The starting design was a nanobody modelled against an AsnC/Lrp transcription regulator ligand binding domain from Alphaproteobacteria, lying across a helix and the neighbouring strand. All structures and outcomes here were computed, and none was tested experimentally.

Target: MKTFFVQIKCELGKTYDVADQLVHRSIASEIYSTAGHFDLIAKFHVNDSVEIGQFIAENVQSLNNIRDTETIVAYRAFS

Starting nanobody: QVQLQESGGGLVQAGGSLRLSCAASGNISGFFYMGWYRQAPGKEREFVAGINWRGKIRYADSVKGRFTISRDNAKNTVYLQMNSLKPEDTAVYYCAVYLMSEDGGLLARAYWGQGTQVTVSS

Backbone model:
């Protein structure tokens, strides 16, 4: 199971509409509104066989009202 | 902590009806989204029906006109009325919710039920 985050910049006034699309597709485990350059950060869990870049292109970047995304991949936790 | 309990599944003949319930318990400030999904053996999980925080309802094309989603906010429960059931509707049905934060910000964390089996015989 791979875990990663995507920061999402939405079209003006469309942040909740983007969040609604993410929950309708049931692809994000957590979604937060954020202050700053981006409007949302969403957390994803996918099977190890899934290629992250392709998943994001097909399932996130394809949604309406998204202006930009930035992916944060956590490779390993340090204890 | 939120837990979801689905109920109402079972065996039914084609053309019959079932009503699924999903009761949420725990510390709940509000729902951003409540929905039903299903997964048949050997298939990917698919969307069935959902209702968002504005009350907008969506259905998968395969169930429109046969299934009705509803909710009872006083009971923190979402329902799926399934009429005119077909063998193709056989699956494990899951409810899912995304909770809304008390301060009105979008903080949505997905919670899933354990699923309830629906079997439609011909």
């Amino acid at each position: 199971m791979k875990t990663f985050f995507v920061q999402i910049k939405c079209e003006l006034g469309k942040t909740y509409d983007v969040a609604d699309q993410l929950v309708h597709r049931s692809i994000a485990s957590e979604i937060y509104s954020t202050a700053g350059h981006f409007d949302l950060i969403a957390k994803f869990h996918v099977n190890d066989s899934v290629e992250i870049g392709q998943f994001i292109a097909e399932n996130v970047q394809s949604l309406n009202n998204i202006r930009d995304t930035e992916t944060i991949v956590a490779y390993r936790a340090f204890s | 902590q939120v837990q979801l309990q689905e109920s109402g599944g079972g065996l039914v003949q084609a053309g019959g009806s079932l009503r699924l319930s999903c009761a949420a318990s725990g510390n709940i400030s509000g729902f951003f989204y409540m929905g039903w999904y299903r997964q048949a053996p050997g298939k990917e999980r698919e969307f069935v029906a959902g209702i968002n925080w504005r009350g907008k309802i969506r259905y998968a094309d395969s169930v429109k006109g046969r299934f009705t989603i509803s909710r009872d906010n006083a009971k923190n429960t979402v329902y799926l009325q399934m009429n005119s059931l077909k063998p193709e509707d056989t699956a494990v049905y899951y409810c899912a919710v995304y909770l809304m934060s008390e301060d009105g910000g979008l903080l949505a964390r997905a919670y899933w039920g354990q699923g309830t089996q629906v079997t439609v015989s011909s």

Numbering runs sequentially along each chain, not by an antibody scheme. On the helix, the binder's F32, Y33, F47 and W53 covered a face running from target Y16 to H24, while its N52 and R58 engaged target D20. Binder Y37 and Y98 reached the helix end and following loop. CDR3 ran alongside target S29 to S33, pairing backbone to backbone.

The first variant changed F to Y at position 32, in CDR1, and predicted binding was about the same. Phenylalanine had rested against target Y16, A19, D20 and V23, whereas tyrosine kept only V23. Binder Y98 picked up target S26, perhaps compensating, but the starting design remained the incumbent, the best so far.

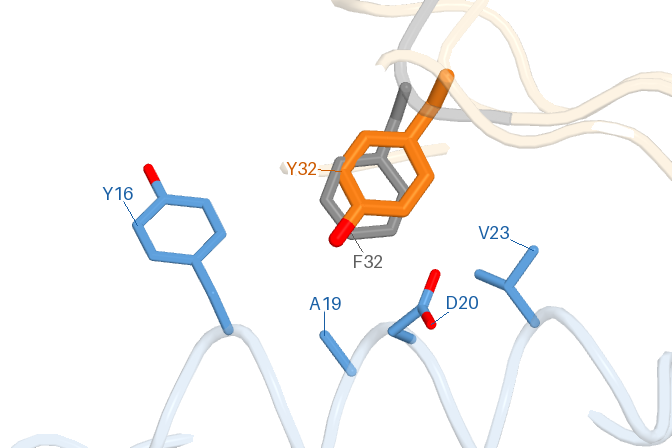
F to Y at position 32 by target Y16, A19, D20 and V23, with the old side chain gray, the new orange and the target blue. Dashes in these pictures mark polar contacts in a single prediction; only those that persist from model to model count as bonds in the text.

Combining F to T at position 32 with A to Y at position 108, in CDR3, weakened predicted binding. The complex could not be placed reliably. Threonine removed a ring from the helix face, and tyrosine added bulk where the binder's backbone bonded to target I31. Either could have been responsible.

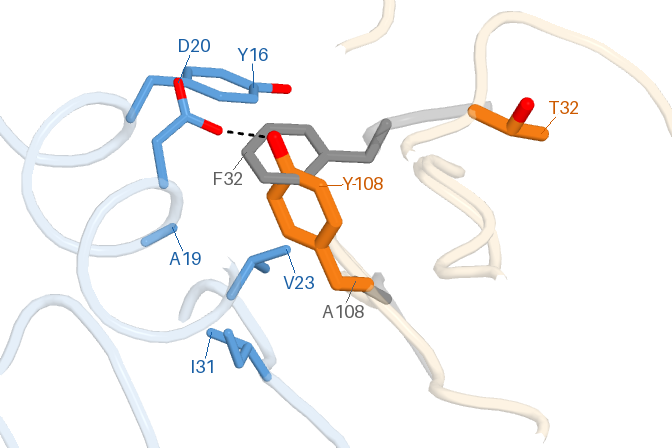
F to T at position 32 and A to Y at position 108, with target Y16, V23 and I31.

With N to Q at position 52, in CDR2, predicted binding was essentially unchanged. The longer amide touched target D20 without hydrogen-bonding to it, and binder L106 left target Y16. That hydrogen bond seemed dispensable here, but the edit was not kept.

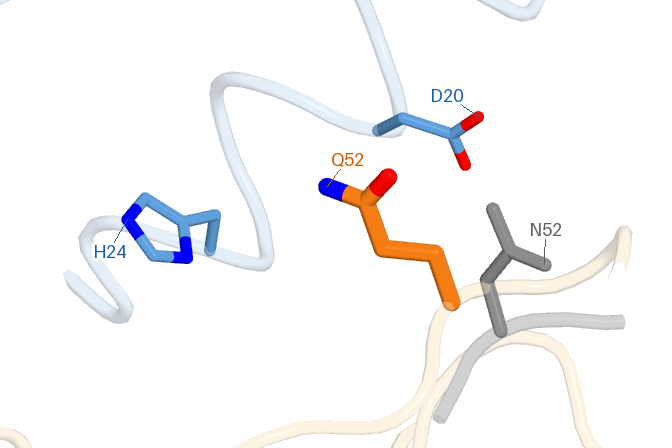
N to Q at position 52, beside target D20 and H24.

Predicted binding was weaker for Y to R at position 98 together with A to I at position 108, both in CDR3. Tyrosine had lain against target V23 and bonded to the backbone of A28. A flexible charge might suit that spot poorly, or isoleucine might crowd the strand pairing, but the model was too uncertain to say.

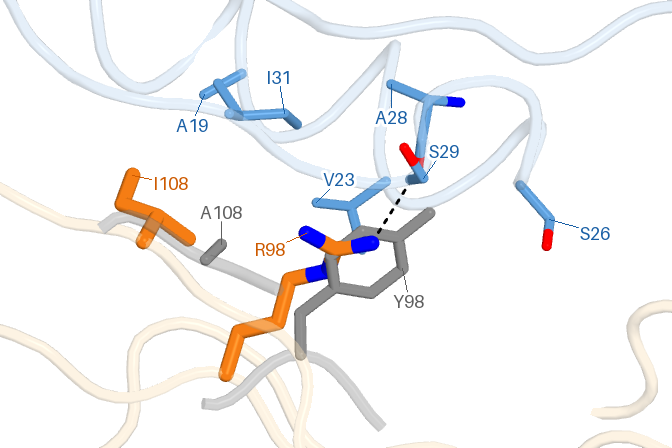
Y to R at position 98 and A to I at position 108, with target V23, A28 and I31.

Changing G to N at position 105, in CDR3, made predicted binding stronger. Glycine had only grazed the target, whereas asparagine took over the backbone hydrogen bond to target S33 from binder L106. L106 moved from target Y16 to Y32, and binder L107 did the reverse, adding a backbone bond to target I31. The benefit probably came from this resettling of the loop along the strand. The variant became the incumbent.

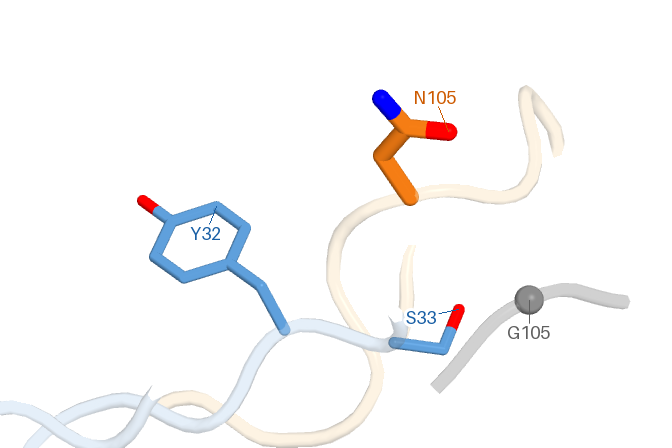
G to N at position 105 near target Y32 and S33, with the old binder laid onto the new pose.

An edit of R to N at position 109, also in CDR3, gave weaker predicted binding. Arginine had lain against target E30 and formed a salt bridge with it, which the short, neutral asparagine could not do. The new contacts of binder L106 and L107 vanished too, suggesting that arginine helped steady the loop.

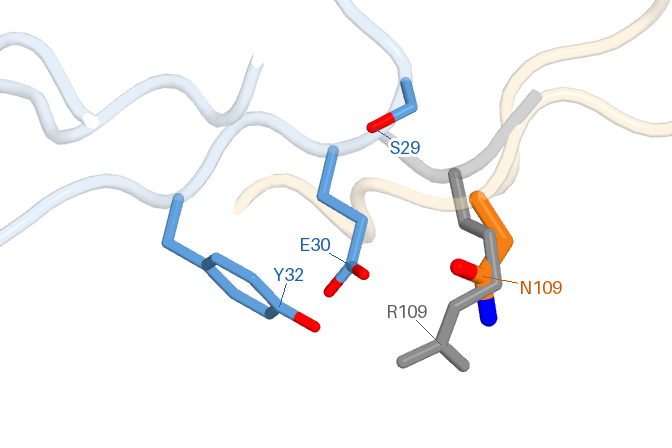
R to N at position 109, with target S29, E30 and Y32.

For F to N at position 32, predicted binding was far weaker, and no dependable pose emerged. A small polar amide was presumably a poor substitute for a ring covering the largely nonpolar patch of target Y16, A19 and V23.

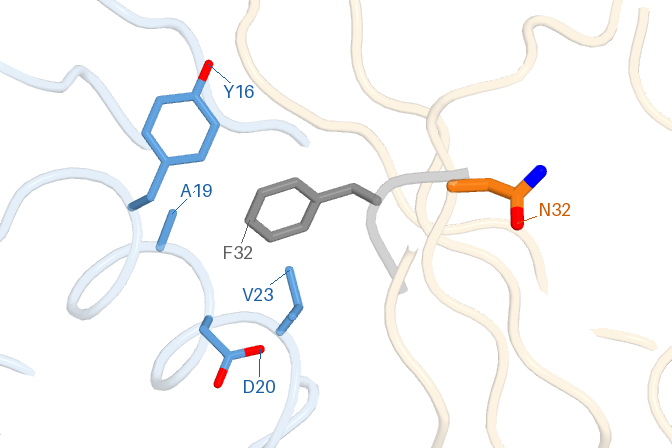
F to N at position 32, laid onto the earlier design's pose, with target Y16, A19, D20 and V23.

Replacing R with I at position 109 also left predicted binding far weaker. Isoleucine could offer target E30 neither charge nor hydrogen bonds, though without a trustworthy pose the size of the loss went unexplained.

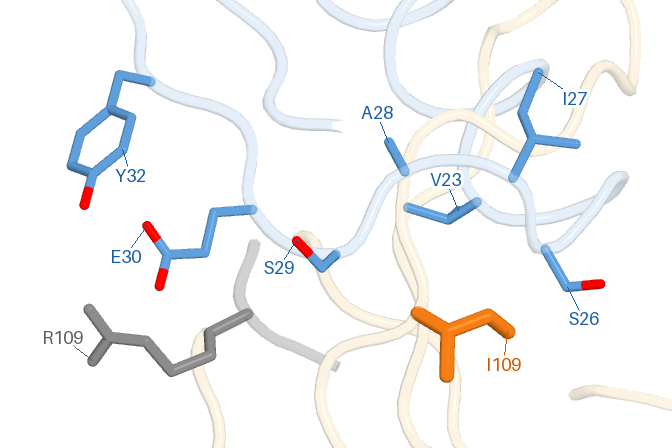
R to I at position 109, laid onto the earlier design's pose, with target S29, E30 and Y32.

Pairing N to K at position 52 with R to K at position 109 weakened predicted binding greatly. The original residues had engaged target D20 and E30, so lysines looked reasonable on charge alone, yet the binder found no convincing placement. Neither edit could be blamed individually.

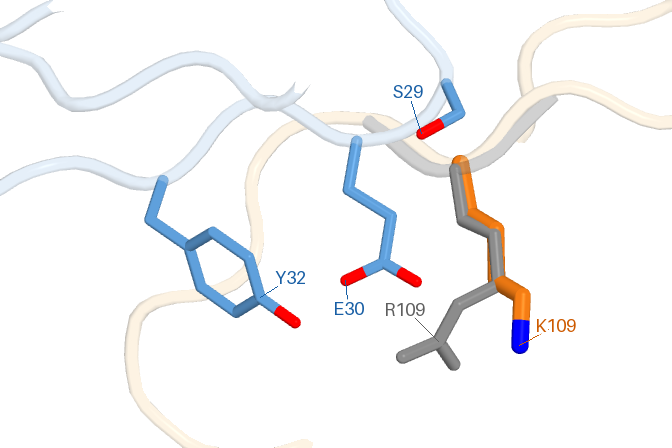
R to K at position 109, with target S29, E30 and Y32.

After R to E at position 109, predicted binding was weaker. The salt bridge gave way to a negative charge close to target E30, a likely repulsion. Glutamate still fared less badly than isoleucine, so charge was probably only part of this position's preference.

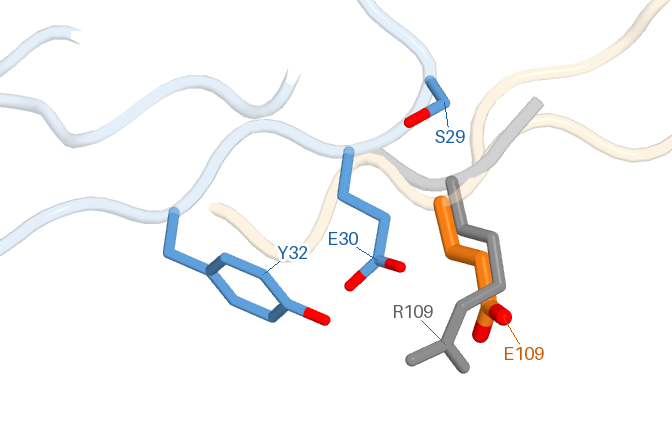
R to E at position 109, with target S29, E30 and Y32.

Predicted binding grew stronger with A to L at position 110, in CDR3. Like alanine, leucine touched target S29 and bonded to its backbone. The gains lay nearby, where binder Y37 hydrogen-bonded to target S26 and binder Y98 settled against it. The larger side chain may have firmed up this corner, and the variant became the incumbent, carrying N105 and L110.

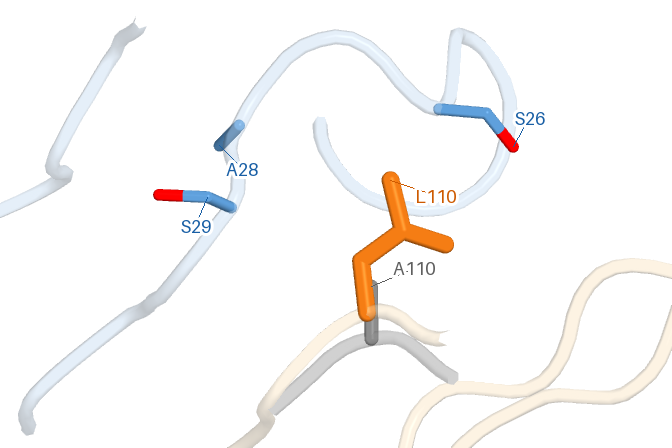
A to L at position 110, with target S26, A28 and S29.

Changing L to S at position 106, in CDR3, yielded weaker predicted binding. Leucine had spanned target E30 and Y32, but serine reached only Y32. A new contact between binder Y98 and target I31 apparently did not make up for the lost nonpolar cover.

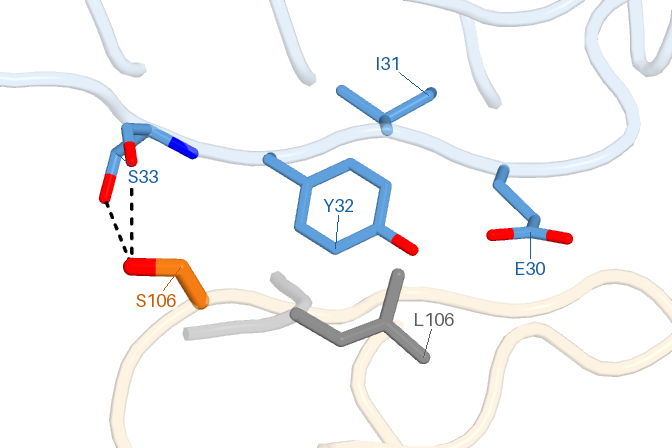
L to S at position 106, along target E30 to S33.

When F to Y at position 32 was tried on this incumbent, predicted binding was weaker. Tyrosine again kept target V23 while losing Y16 and A19, so its hydroxyl probably fitted the patch poorly. This time no contact was gained elsewhere, which may explain the difference from the earlier tie.

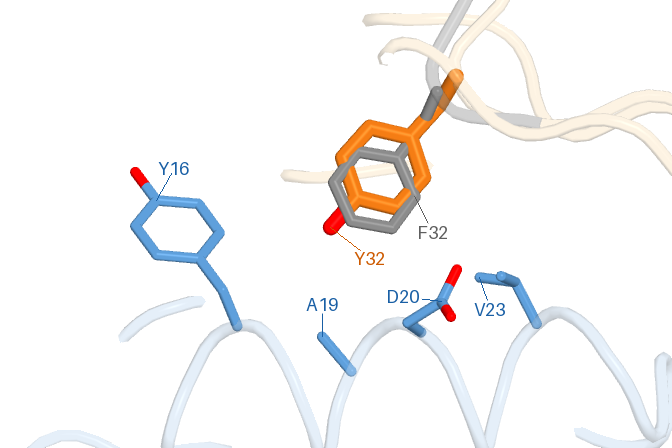
F to Y at position 32, with target Y16, A19, D20 and V23.

The combination of G to S at position 30, in CDR1, and R to S at position 109 weakened predicted binding. Binder position 30 made no lasting target contact either way, while S109 merely brushed target S29 and E30. The missing salt bridge was the likelier cause, although the edits were not separated.

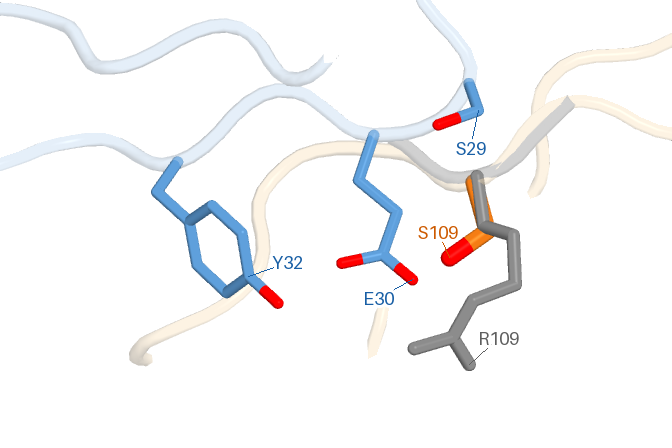
R to S at position 109, with target S29, E30 and Y32.

With N to T at position 52, predicted binding became weaker. Like glutamine, threonine touched target D20 without the hydrogen bond. Here, however, binder R58 also lost its salt bridge to D20, binder W53 left that residue, and binder L107 left target Y16. This wider disturbance probably mattered more than the single bond.

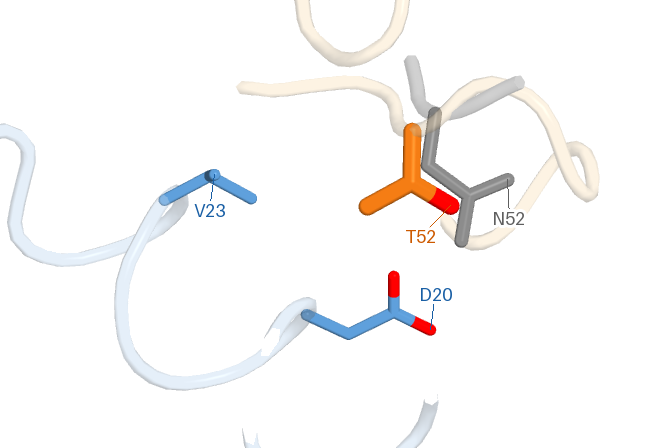
N to T at position 52, beside target D20 and V23.

Predicted binding was far weaker for A to Y at position 96, at the base of CDR3, with A to N at position 108. Binder A96 had only skimmed target S26, and A108 had paired with target I31. Either larger residue might have disrupted the fit, but no reliable pose was available to show how.

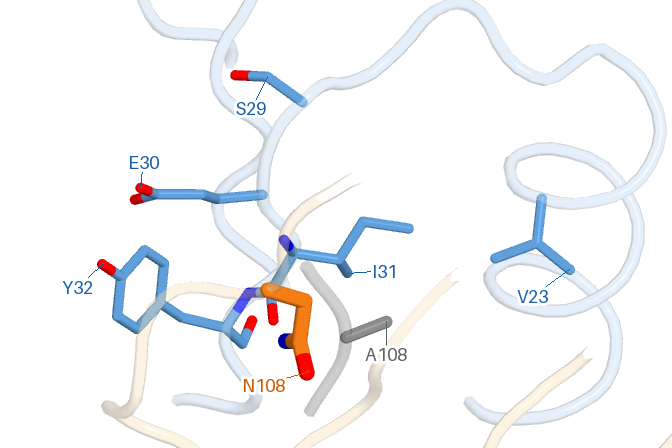
A to N at position 108, laid onto the earlier design's pose, with target S29 to Y32.

Together, R to A at position 54, in CDR2, and A to L at position 96 produced stronger predicted binding. Alanine gave up a faint contact with target D17, leucine still only skimmed target S26, and binder N52 gained packing against target D20. These small shifts did not explain the improvement, and neither edit could be credited alone. Both were kept.

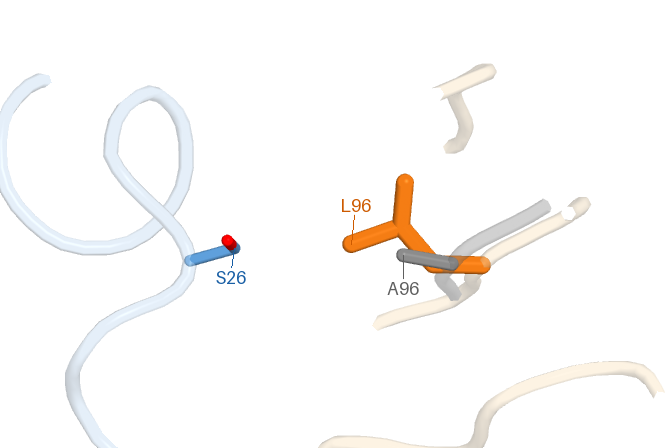
A to L at position 96, near target S26.

That variant was the best overall, carrying A54, L96, N105 and L110. Its predicted binding was far stronger than the starting design's, with moderate confidence in the modelled interface.

Final nanobody: QVQLQESGGGLVQAGGSLRLSCAASGNISGFFYMGWYRQAPGKEREFVAGINWAGKIRYADSVKGRFTISRDNAKNTVYLQMNSLKPEDTAVYYCLVYLMSEDGNLLARLYWGQGTQVTVSS

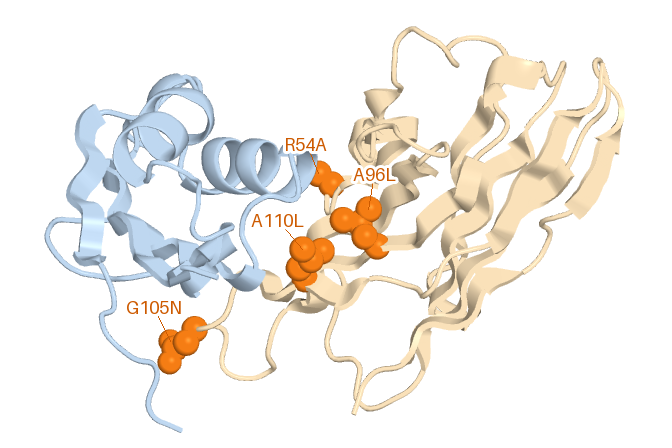
The whole final complex, with the target pale blue, the binder pale orange and side chains that differ from the start as orange spheres.

The predictions favored a binder that gripped both helix and strand. On the helix, they favored phenylalanine at binder position 32 over target Y16, A19 and V23, amid the aromatic Y33, Y37, F47, W53 and Y98, with an amide at 52 and R58 meeting target D20. Along the strand, they favored CDR3 backbone pairing with target S29, I31 and S33, supported by binder N105, leucines at 106 and 110, and arginine at 109 opposite target E30. They disfavored small polar residues at binder positions 32 and 106, threonine at 52 and every tested replacement of R109, while tyrosine at 32 was neutral at best. Enlarging binder A108 also looked risky, though it was only ever tried alongside other edits.